# Mutational analysis of a minibinder against Helicobacter MobC

The target is the plasmid mobilization relaxosome protein MobC from Helicobacter.

Target sequence: MMKWVKRKLCYLSLDEYAKLKQSAQQNFRGSVAKELKFHALNFIYKVKIPDTQETQSLNETRAELHKIGSNINQIAKAYNTQLKPNVDDKLLTTLHNLREKIDELSLAISTLLSNKRRLV

Starting binder sequence: DPETPPERHRRFLRAMPRIAERMERAPSPDELRELAEKLAALVGVFLAASAGGLSEAESSEIVRRLLR

Predicted starting complex, target first:
């Protein structure tokens, strides 16, 4: 992809254009061309690009995941430090698996958020 | 849909801290493990929905069943 673009014309009704323009104000400073490119590239590459509201919610979710991950580490440390008589290997494995899933989700959220930067 | 922006995130943000708080107060290793498994399942559902493998309705239903 070292080069090039093609320019194509398409026709929209006044209502279709107005709706597209309104959508573009939330994400692309009113640029209809960027709005169309955003949706076309999402279709072509099968990449989910978050909108502005989704981006805010994803950031909040990631912050909560960090807090939960810290709490899980503290719980695991308490069990290891106290040497409780009935420490169950299944429990420690379960806590480890939970931490891994939290990390996986946090990474997936970061990837989704980074996809928006590719379209700008 | 205007009533649920974004529905799965709201359910997720409400449910995860409650389960995590219960884990801190779990009376036994067996209850702690059970709560941890439930939280892992919830995170897994959200992960699948974020990758586009589940609709908003599908993910909301699965979350509701997990919290039952």
């Amino acid at each position: 992809m070292m080069k090039w673009v093609k320019r194509k014309l398409c026709y929209l009704s006044l209502d279709e254009y107005a709706k597209l323009k309104q959508s573009a104000q939330q994400n692309f400073r009113g640029s209809v061309a960027k709005e169309l490119k955003f949706h076309a590239l999402n279709f072509i590459y099968k990449v989910k690009i978050p909108d502005t509201q989704e981006t805010q919610s994803l950031n909040e979710t990631r912050a909560e995941l960090h807090k939960i991950g810290s709490n899980i580490n503290q719980i695991a440390k308490a069990y290891n430090t106290q040497l409780k008589p009935n420490v169950d290997d299944k429990l420690l494995t379960t806590l480890h698996n939970l931490r891994e899933k939290i990390d996986e989700l946090s990474l997936a959220i970061s990837t989704l958020l980074s996809n928006k930067r590719r379209l700008v | 849909d205007p009533e649920t922006p974004p529905e799965r995130h709201r359910r997720f943000l409400r449910a995860m801290p409650r389960i995590a708080e219960r884990m801190e107060r779990a009376p036994s290793p067996d209850e702690l493990r059970e709560l941890a498994e439930k939280l892992a399942a919830l995170v897994g559902v959200f992960l699948a929905a974020s990758a586009g493998g589940l609709s908003e309705a599908e993910s909301s239903e699965i979350v509701r069943r997990l919290l039952r």

All structures and outcomes are computed rather than measured, with each effect drawn from a comparison of predicted interfaces.

## 1. E37L

Binder Glu37, in helix 2, only grazes target Thr94. The model reports essentially unaltered binding for E37L, and the starting design remains the current lead. Leu37 packs against Thr94, which also gains a hydrogen bond from binder Arg33, but these additions appear to count for little.

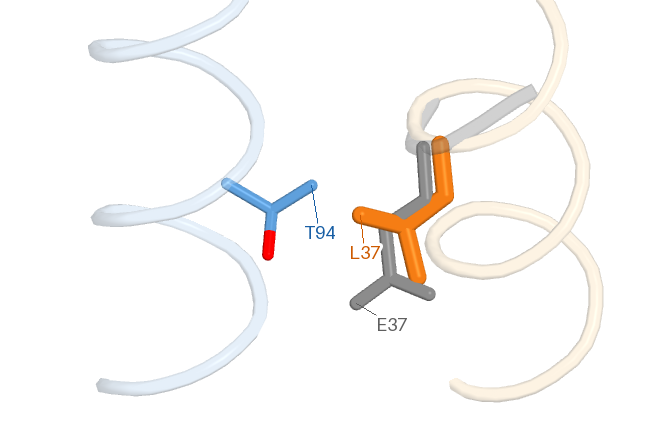
E37L beside target Thr94, with the old side chain in gray, the new one in orange and target residues in blue. Each close-up shows one of several predicted models, with close polar atoms joined by dashes; the text goes by what most predictions agree on, which may be fewer bonds.

## 2. F46M

Binder Phe46, in helix 2, rests on target Thr61, Leu105 and Ile109. Introducing F46M raises the predicted affinity, and the variant becomes the current lead. Met46 keeps only Leu105, and binder Leu32 loses target Ile75. The contacts do not explain the gain, although a flexible side chain may fit here more easily than a rigid ring.

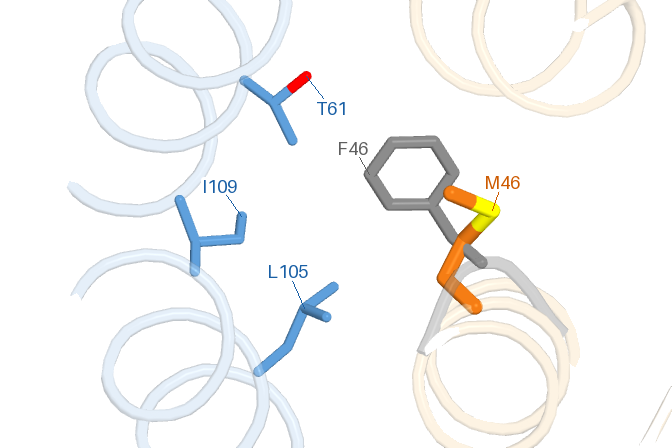
F46M with target Thr61, Leu105 and Ile109.

## 3. L13H

Binder Leu13, in helix 1, lies against target Thr61. L13H is a predicted loss for binding and is dropped. His13 touches target Glu60 and Thr61 and hydrogen-bonds to the latter. These contacts may not repay the cost of partly burying a polar ring in place of an aliphatic group.

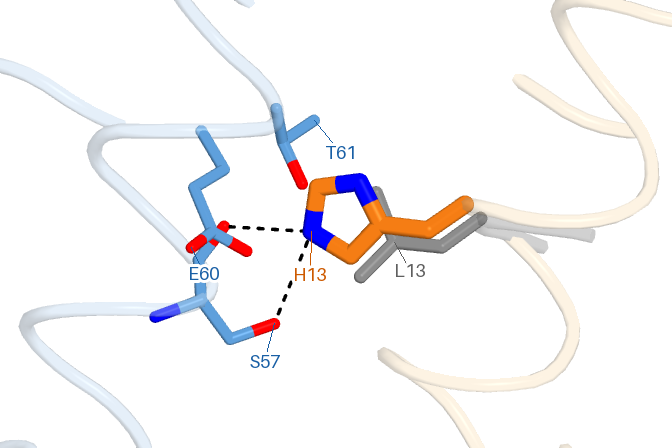
L13H with target Ser57, Glu60 and Thr61.

## 4. H9D/L47R

Binder His9, in helix 1, contacts target Ser57 and Leu58, while Leu47, in helix 2, contacts target Lys101, Glu104 and Leu105. The modelled interface for H9D/L47R is far worse than that of the current lead, which is kept. No reliable pose emerges. Two packing residues become charged at once, and this variant cannot separate their effects.

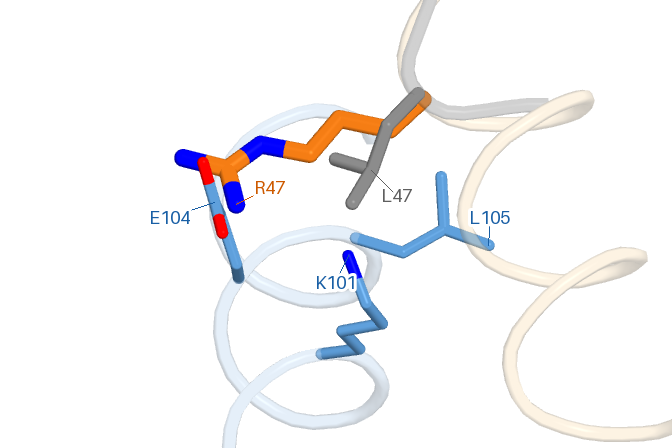
L47R with target Lys101, Glu104 and Leu105, the variant overlaid on the earlier design's pose.

## 5. F12N/L47R/A48D/R68E

Binder Phe12, in helix 1, sits on target Thr61 and Leu105, and Leu47 on Lys101, Glu104 and Leu105. Binder Ala48 and the terminal Arg68 make no lasting target contact. With F12N/L47R/A48D/R68E in place, the binder is predicted to underperform the current lead by a wide margin and is discarded. The model cannot place it confidently. Lost hydrophobic bulk at position 12 is one possible cause among the four mutations.

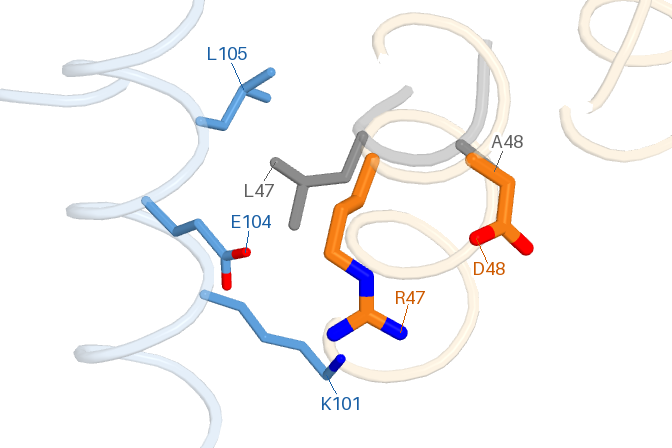
L47R and A48D with target Lys101, Glu104 and Leu105, overlaid on the earlier design's pose.

## 6. F12L/E37K/V43E/L47F

Binder Val43, in helix 2, nestles among target Lys101, Ile102 and Leu105. Binder Phe12 and Leu47 also touch Leu105, and Glu37 brushes Thr94. The model reports severely impaired binding for F12L/E37K/V43E/L47F, so the current lead stands. The binding mode is unresolved. Burying a carboxylate against Ile102 and Leu105 would plausibly be costly, but V43E is not tested alone.

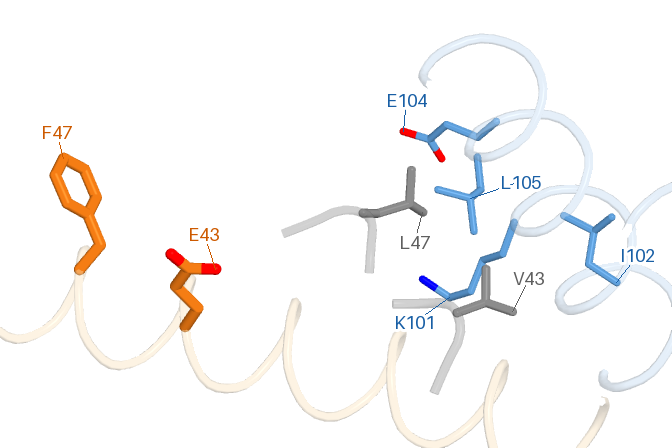
V43E and L47F with target Lys101, Ile102, Glu104 and Leu105, overlaid on the earlier design's pose.

## 7. F12W/P29K/A36V/L47F

In helix 2, binder Pro29 lightly touches target Tyr79 and Leu91, and Ala36 grazes Thr94, Leu95 and Leu98. Binder Phe12 and Leu47 both meet target Leu105. Introducing F12W/P29K/A36V/L47F sharply lowers the predicted affinity, and the variant is rejected. It has no dependable pose. All four side chains grow, so crowding may prevent the helices from seating.

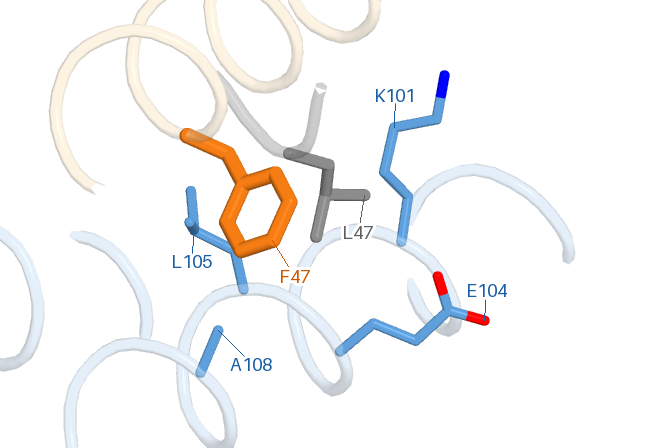
L47F with target Lys101, Glu104, Leu105 and Ala108.

## 8. P17K/A40R

Binder Pro17, in helix 1, makes marginal contact with target Glu64, and Ala40, in helix 2, rests on Leu98. P17K/A40R is a predicted gain for binding and becomes the current lead.

Lys17 forms a salt bridge with Glu64, while Arg40 stretches across target Asn97, Leu98 and Lys101 despite the like charge of the last. Helix 1 shifts its contacts: Pro5 and His9 gain target Glu54 and Pro6 gains Gln53, while Phe12 loses Thr61 and Met16 loses Glu64 and Leu65. The salt bridge and the removal of a proline from within a helix could both help, though neither mutation is isolated.

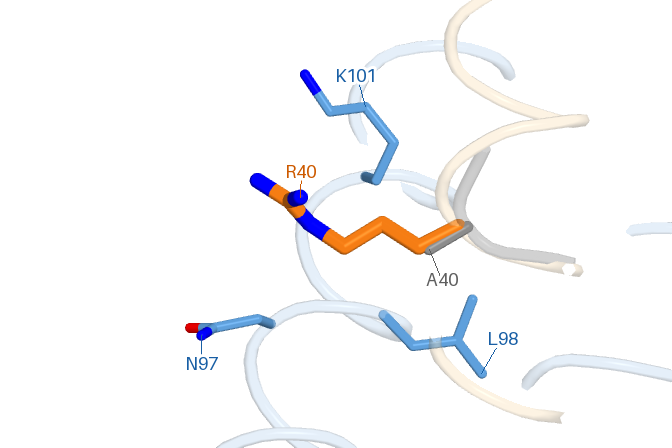
A40R with target Asn97, Leu98 and Lys101.

## 9. P5D/H9D

Early in helix 1, binder Pro5 leans on target Glu54, and His9 contacts Glu54, Ser57 and Leu58, with a hydrogen bond to Ser57. The modelled interface for P5D/H9D is much worse than that of the current lead, and the pair is dropped. Asp5 has no persistent target contact, and Asp9 only skims Leu58. Two new carboxylates near Glu54 probably repel it, loosening this end of the helix.

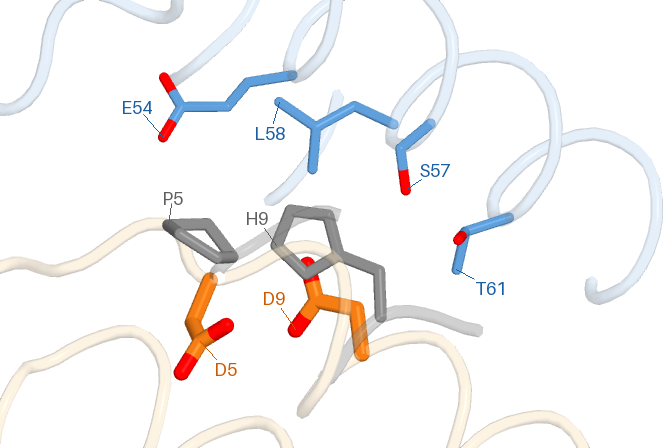
H9D and P5D with target Glu54, Ser57, Leu58 and Thr61.

## 10. A20V/A41G/L47R/S50L

Binder Ala20, in helix 1, touches target Ile68. In helix 2, Ala41 has no stable target contact, Leu47 meets target Glu104 and Leu105, and Ser50 hardly reaches Ala108 and Leu112. With A20V/A41G/L47R/S50L in place, the binder is predicted to outperform the current lead, and replaces it.

Leu50 packs against target Ile109 and Leu112, and Arg47 forms a salt bridge with Glu104 while retaining Leu105. Val20 contacts Asn71, and Gly41 stays off the interface. Binder Met16 picks up target Leu65 and Ile68, while Met23 loses Leu98 and Glu24 loses its hydrogen bond to Asn71. Wider hydrophobic coverage and charge pairing are plausible contributors, but the credit cannot be divided. Arg47 is evidently tolerated here, so it need not have caused the losses in variants 4 and 5.

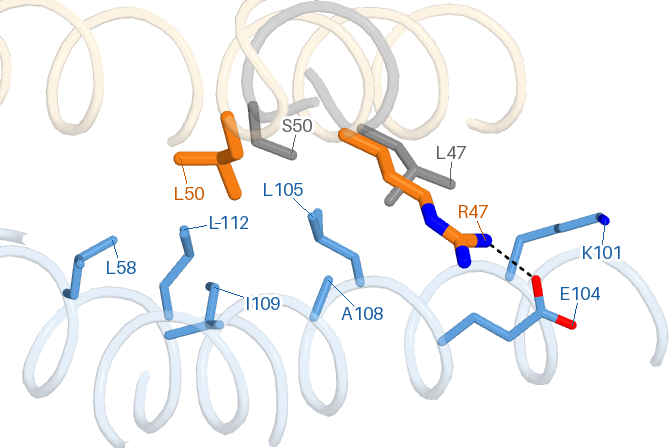
L47R and S50L with target Leu58, Lys101, Glu104, Leu105, Ala108, Ile109 and Leu112.

## 11. L39R

Binder Leu39, in helix 2, packs against target Leu98. The model reports greatly impaired binding for L39R, which is not retained. No credible pose remains. This single mutation suggests that the hydrophobic middle of the interface cannot accommodate a long, charged side chain at position 39.

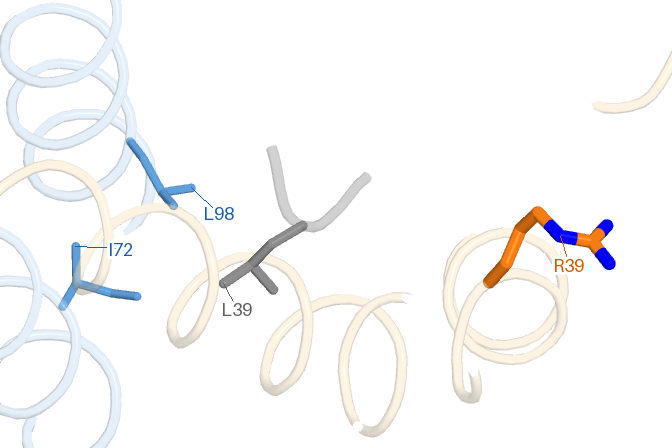
L39R with target Ile72 and Leu98, overlaid on the earlier design's pose.

## 12. M23K/R33Q

Binder Met23, in helix 1, covers target Ile72 and Ile75, and Arg33, in helix 2, lies on Leu91. Introducing M23K/R33Q lowers the predicted affinity steeply, leaving the current lead in place. The model finds no trustworthy arrangement of the complex. A lysine charge against two isoleucines is the likelier cause, although R33Q may contribute.

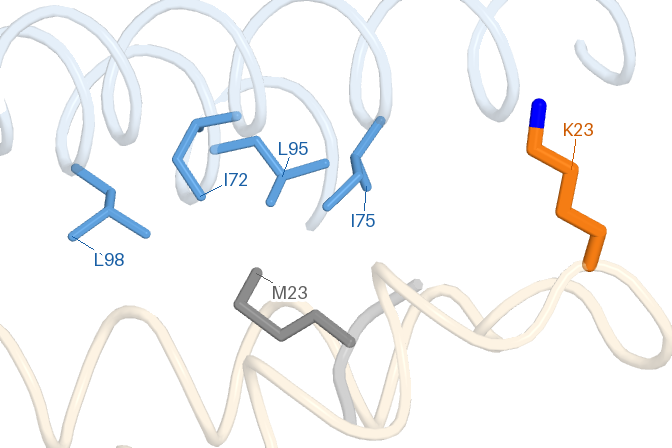
M23K with target Ile72, Ile75, Leu95 and Leu98, overlaid on the earlier design's pose.

## 13. A36Y

Binder Ala36 sits just within reach of target Thr94, Leu95 and Leu98. A36Y is a predicted loss for binding and is set aside. Tyr36 packs on Thr94 and Leu98, but the pose shifts. Binder Leu32 trades target Ile75 for Tyr79, Met23 loses Ile72, and Arg33 loses Leu91. The ring seems too large, making its own contacts at the expense of its neighbours'.

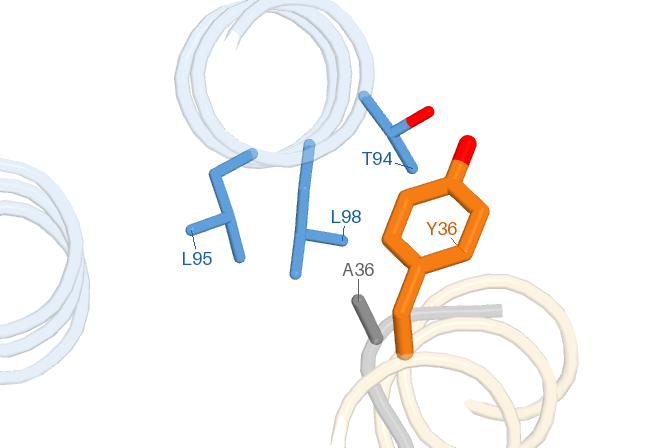
A36Y with target Thr94, Leu95 and Leu98.

## 14. H9D

Binder His9 still contacts target Glu54, Ser57 and Leu58 and hydrogen-bonds to Ser57. The modelled interface for H9D is about equal to that of the current lead, which is kept. Asp9 only brushes Ser57, Leu58 and Thr61. Binder Pro5 and Pro6 lose target Glu54 and Gln53, while Leu13 gains Leu65. His9 thus appears dispensable in this design, so the losses in variants 4 and 9 may reflect the accompanying mutations or the earlier backgrounds.

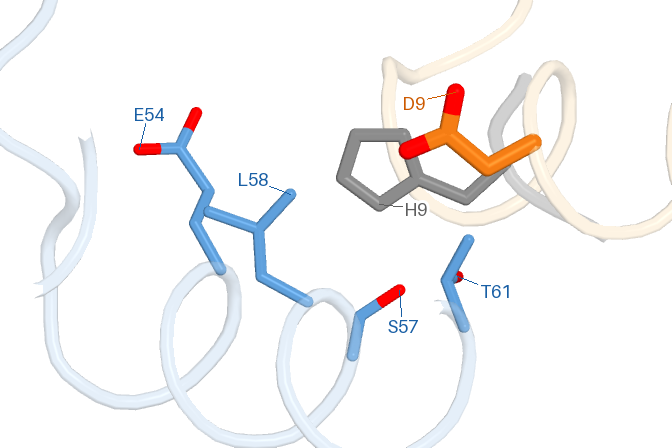
H9D with target Glu54, Ser57, Leu58 and Thr61.

## 15. P5A/L13F

Binder Pro5 touches target Glu54, and Leu13 spans Thr61 and Glu64. With P5A/L13F in place, the binder is predicted to underperform the current lead and is not carried forward. Ala5 keeps Glu54, but Phe13 retains only Glu64, and the salt bridge from binder Lys17 to Glu64 disappears. New helix 2 contacts with target Thr61 and Thr94 do not appear to compensate. As with histidine, a ring may fit position 13 poorly, though P5A could share responsibility.

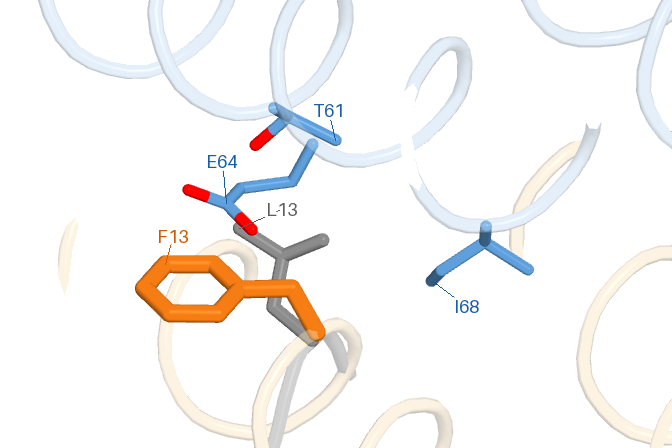
L13F with target Thr61, Glu64 and Ile68.

## 16. M16H/M23G/E37L/L39I

Binder Met16, in helix 1, covers target Leu65 and Ile68, Met23 covers Ile72 and Ile75, Leu39 meets Leu98, and Glu37 grazes Thr94. The model reports heavily impaired binding for M16H/M23G/E37L/L39I, and the current lead is unchanged. The pose is too uncertain to assign contacts. E37L was neutral earlier, so suspicion falls on the other three mutations, which remove or reshape hydrophobic packing.

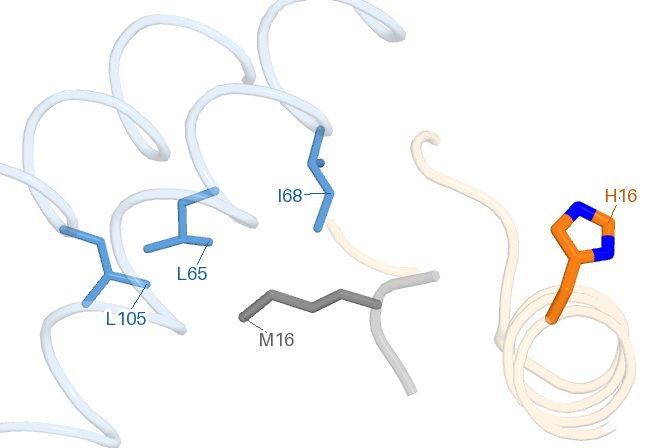
M16H with target Leu65, Ile68 and Leu105, overlaid on the earlier design's pose.

## 17. L13M/R47Q

Binder Leu13 contacts target Thr61 and Glu64, while Arg47 pairs with Glu104 and rests on Leu105. Introducing L13M/R47Q leaves the predicted affinity roughly unchanged, and the current lead is retained. Met13 keeps both contacts and adds Leu65. Gln47 stays on Leu105 and exchanges the salt bridge for a hydrogen bond to target Lys101. Both substitutions seem tolerated, unless their effects cancel.

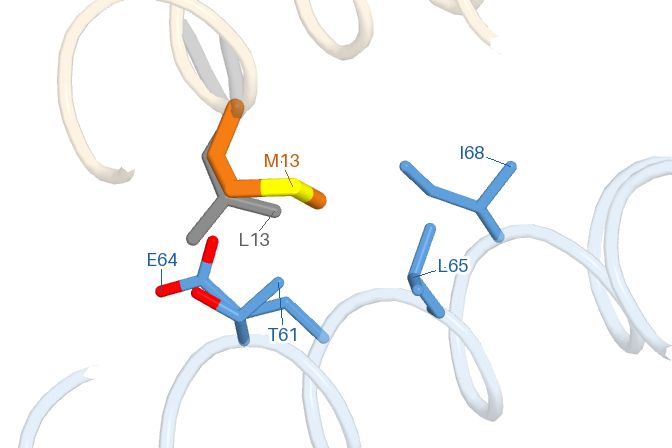
L13M with target Thr61, Glu64, Leu65 and Ile68.

## Final design and target preferences

The best design is variant 10, which carries P17K/A20V/A40R/A41G/F46M/L47R/S50L relative to the start. It is predicted to bind far better than the starting design, with a confidently modelled interface.

Final binder sequence: DPETPPERHRRFLRAMKRIVERMERAPSPDELRELAEKLRGLVGVMRAALAGGLSEAESSEIVRRLLR

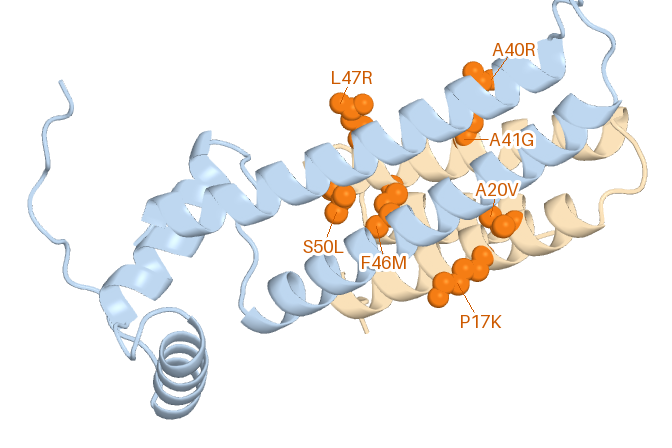
The final complex, with the target in pale blue, the binder in pale orange and side chains that differ from the start as orange spheres.

The predictions favor nonpolar side chains along the target's hydrophobic helical faces. In binder helix 1, Met16 covers target Leu65 and Ile68, and Met23 covers Ile72 and Ile75. In helix 2, Leu32 meets target Ile75 and Leu91, Leu39 meets Leu98, Val43 meets Ile102 and Leu105, Met46 meets Leu105, and Leu50 meets Ile109 and Leu112. Methionine is preferred to phenylalanine at binder position 46, while position 13 appears to suit leucine or methionine and position 36 a small residue.

At the margins, the favored designs use long polar side chains, with binder Lys17 opposite target Glu64 and arginine or glutamine at position 47 near Glu104 and Lys101. The predictions argue against charge at binder position 39 and, less directly, at 23 and 43. They also disfavor rings at 13 and 36 and a pair of acidic residues facing target Glu54. Binder Phe12 is best left in place, although it is only ever replaced alongside other mutations.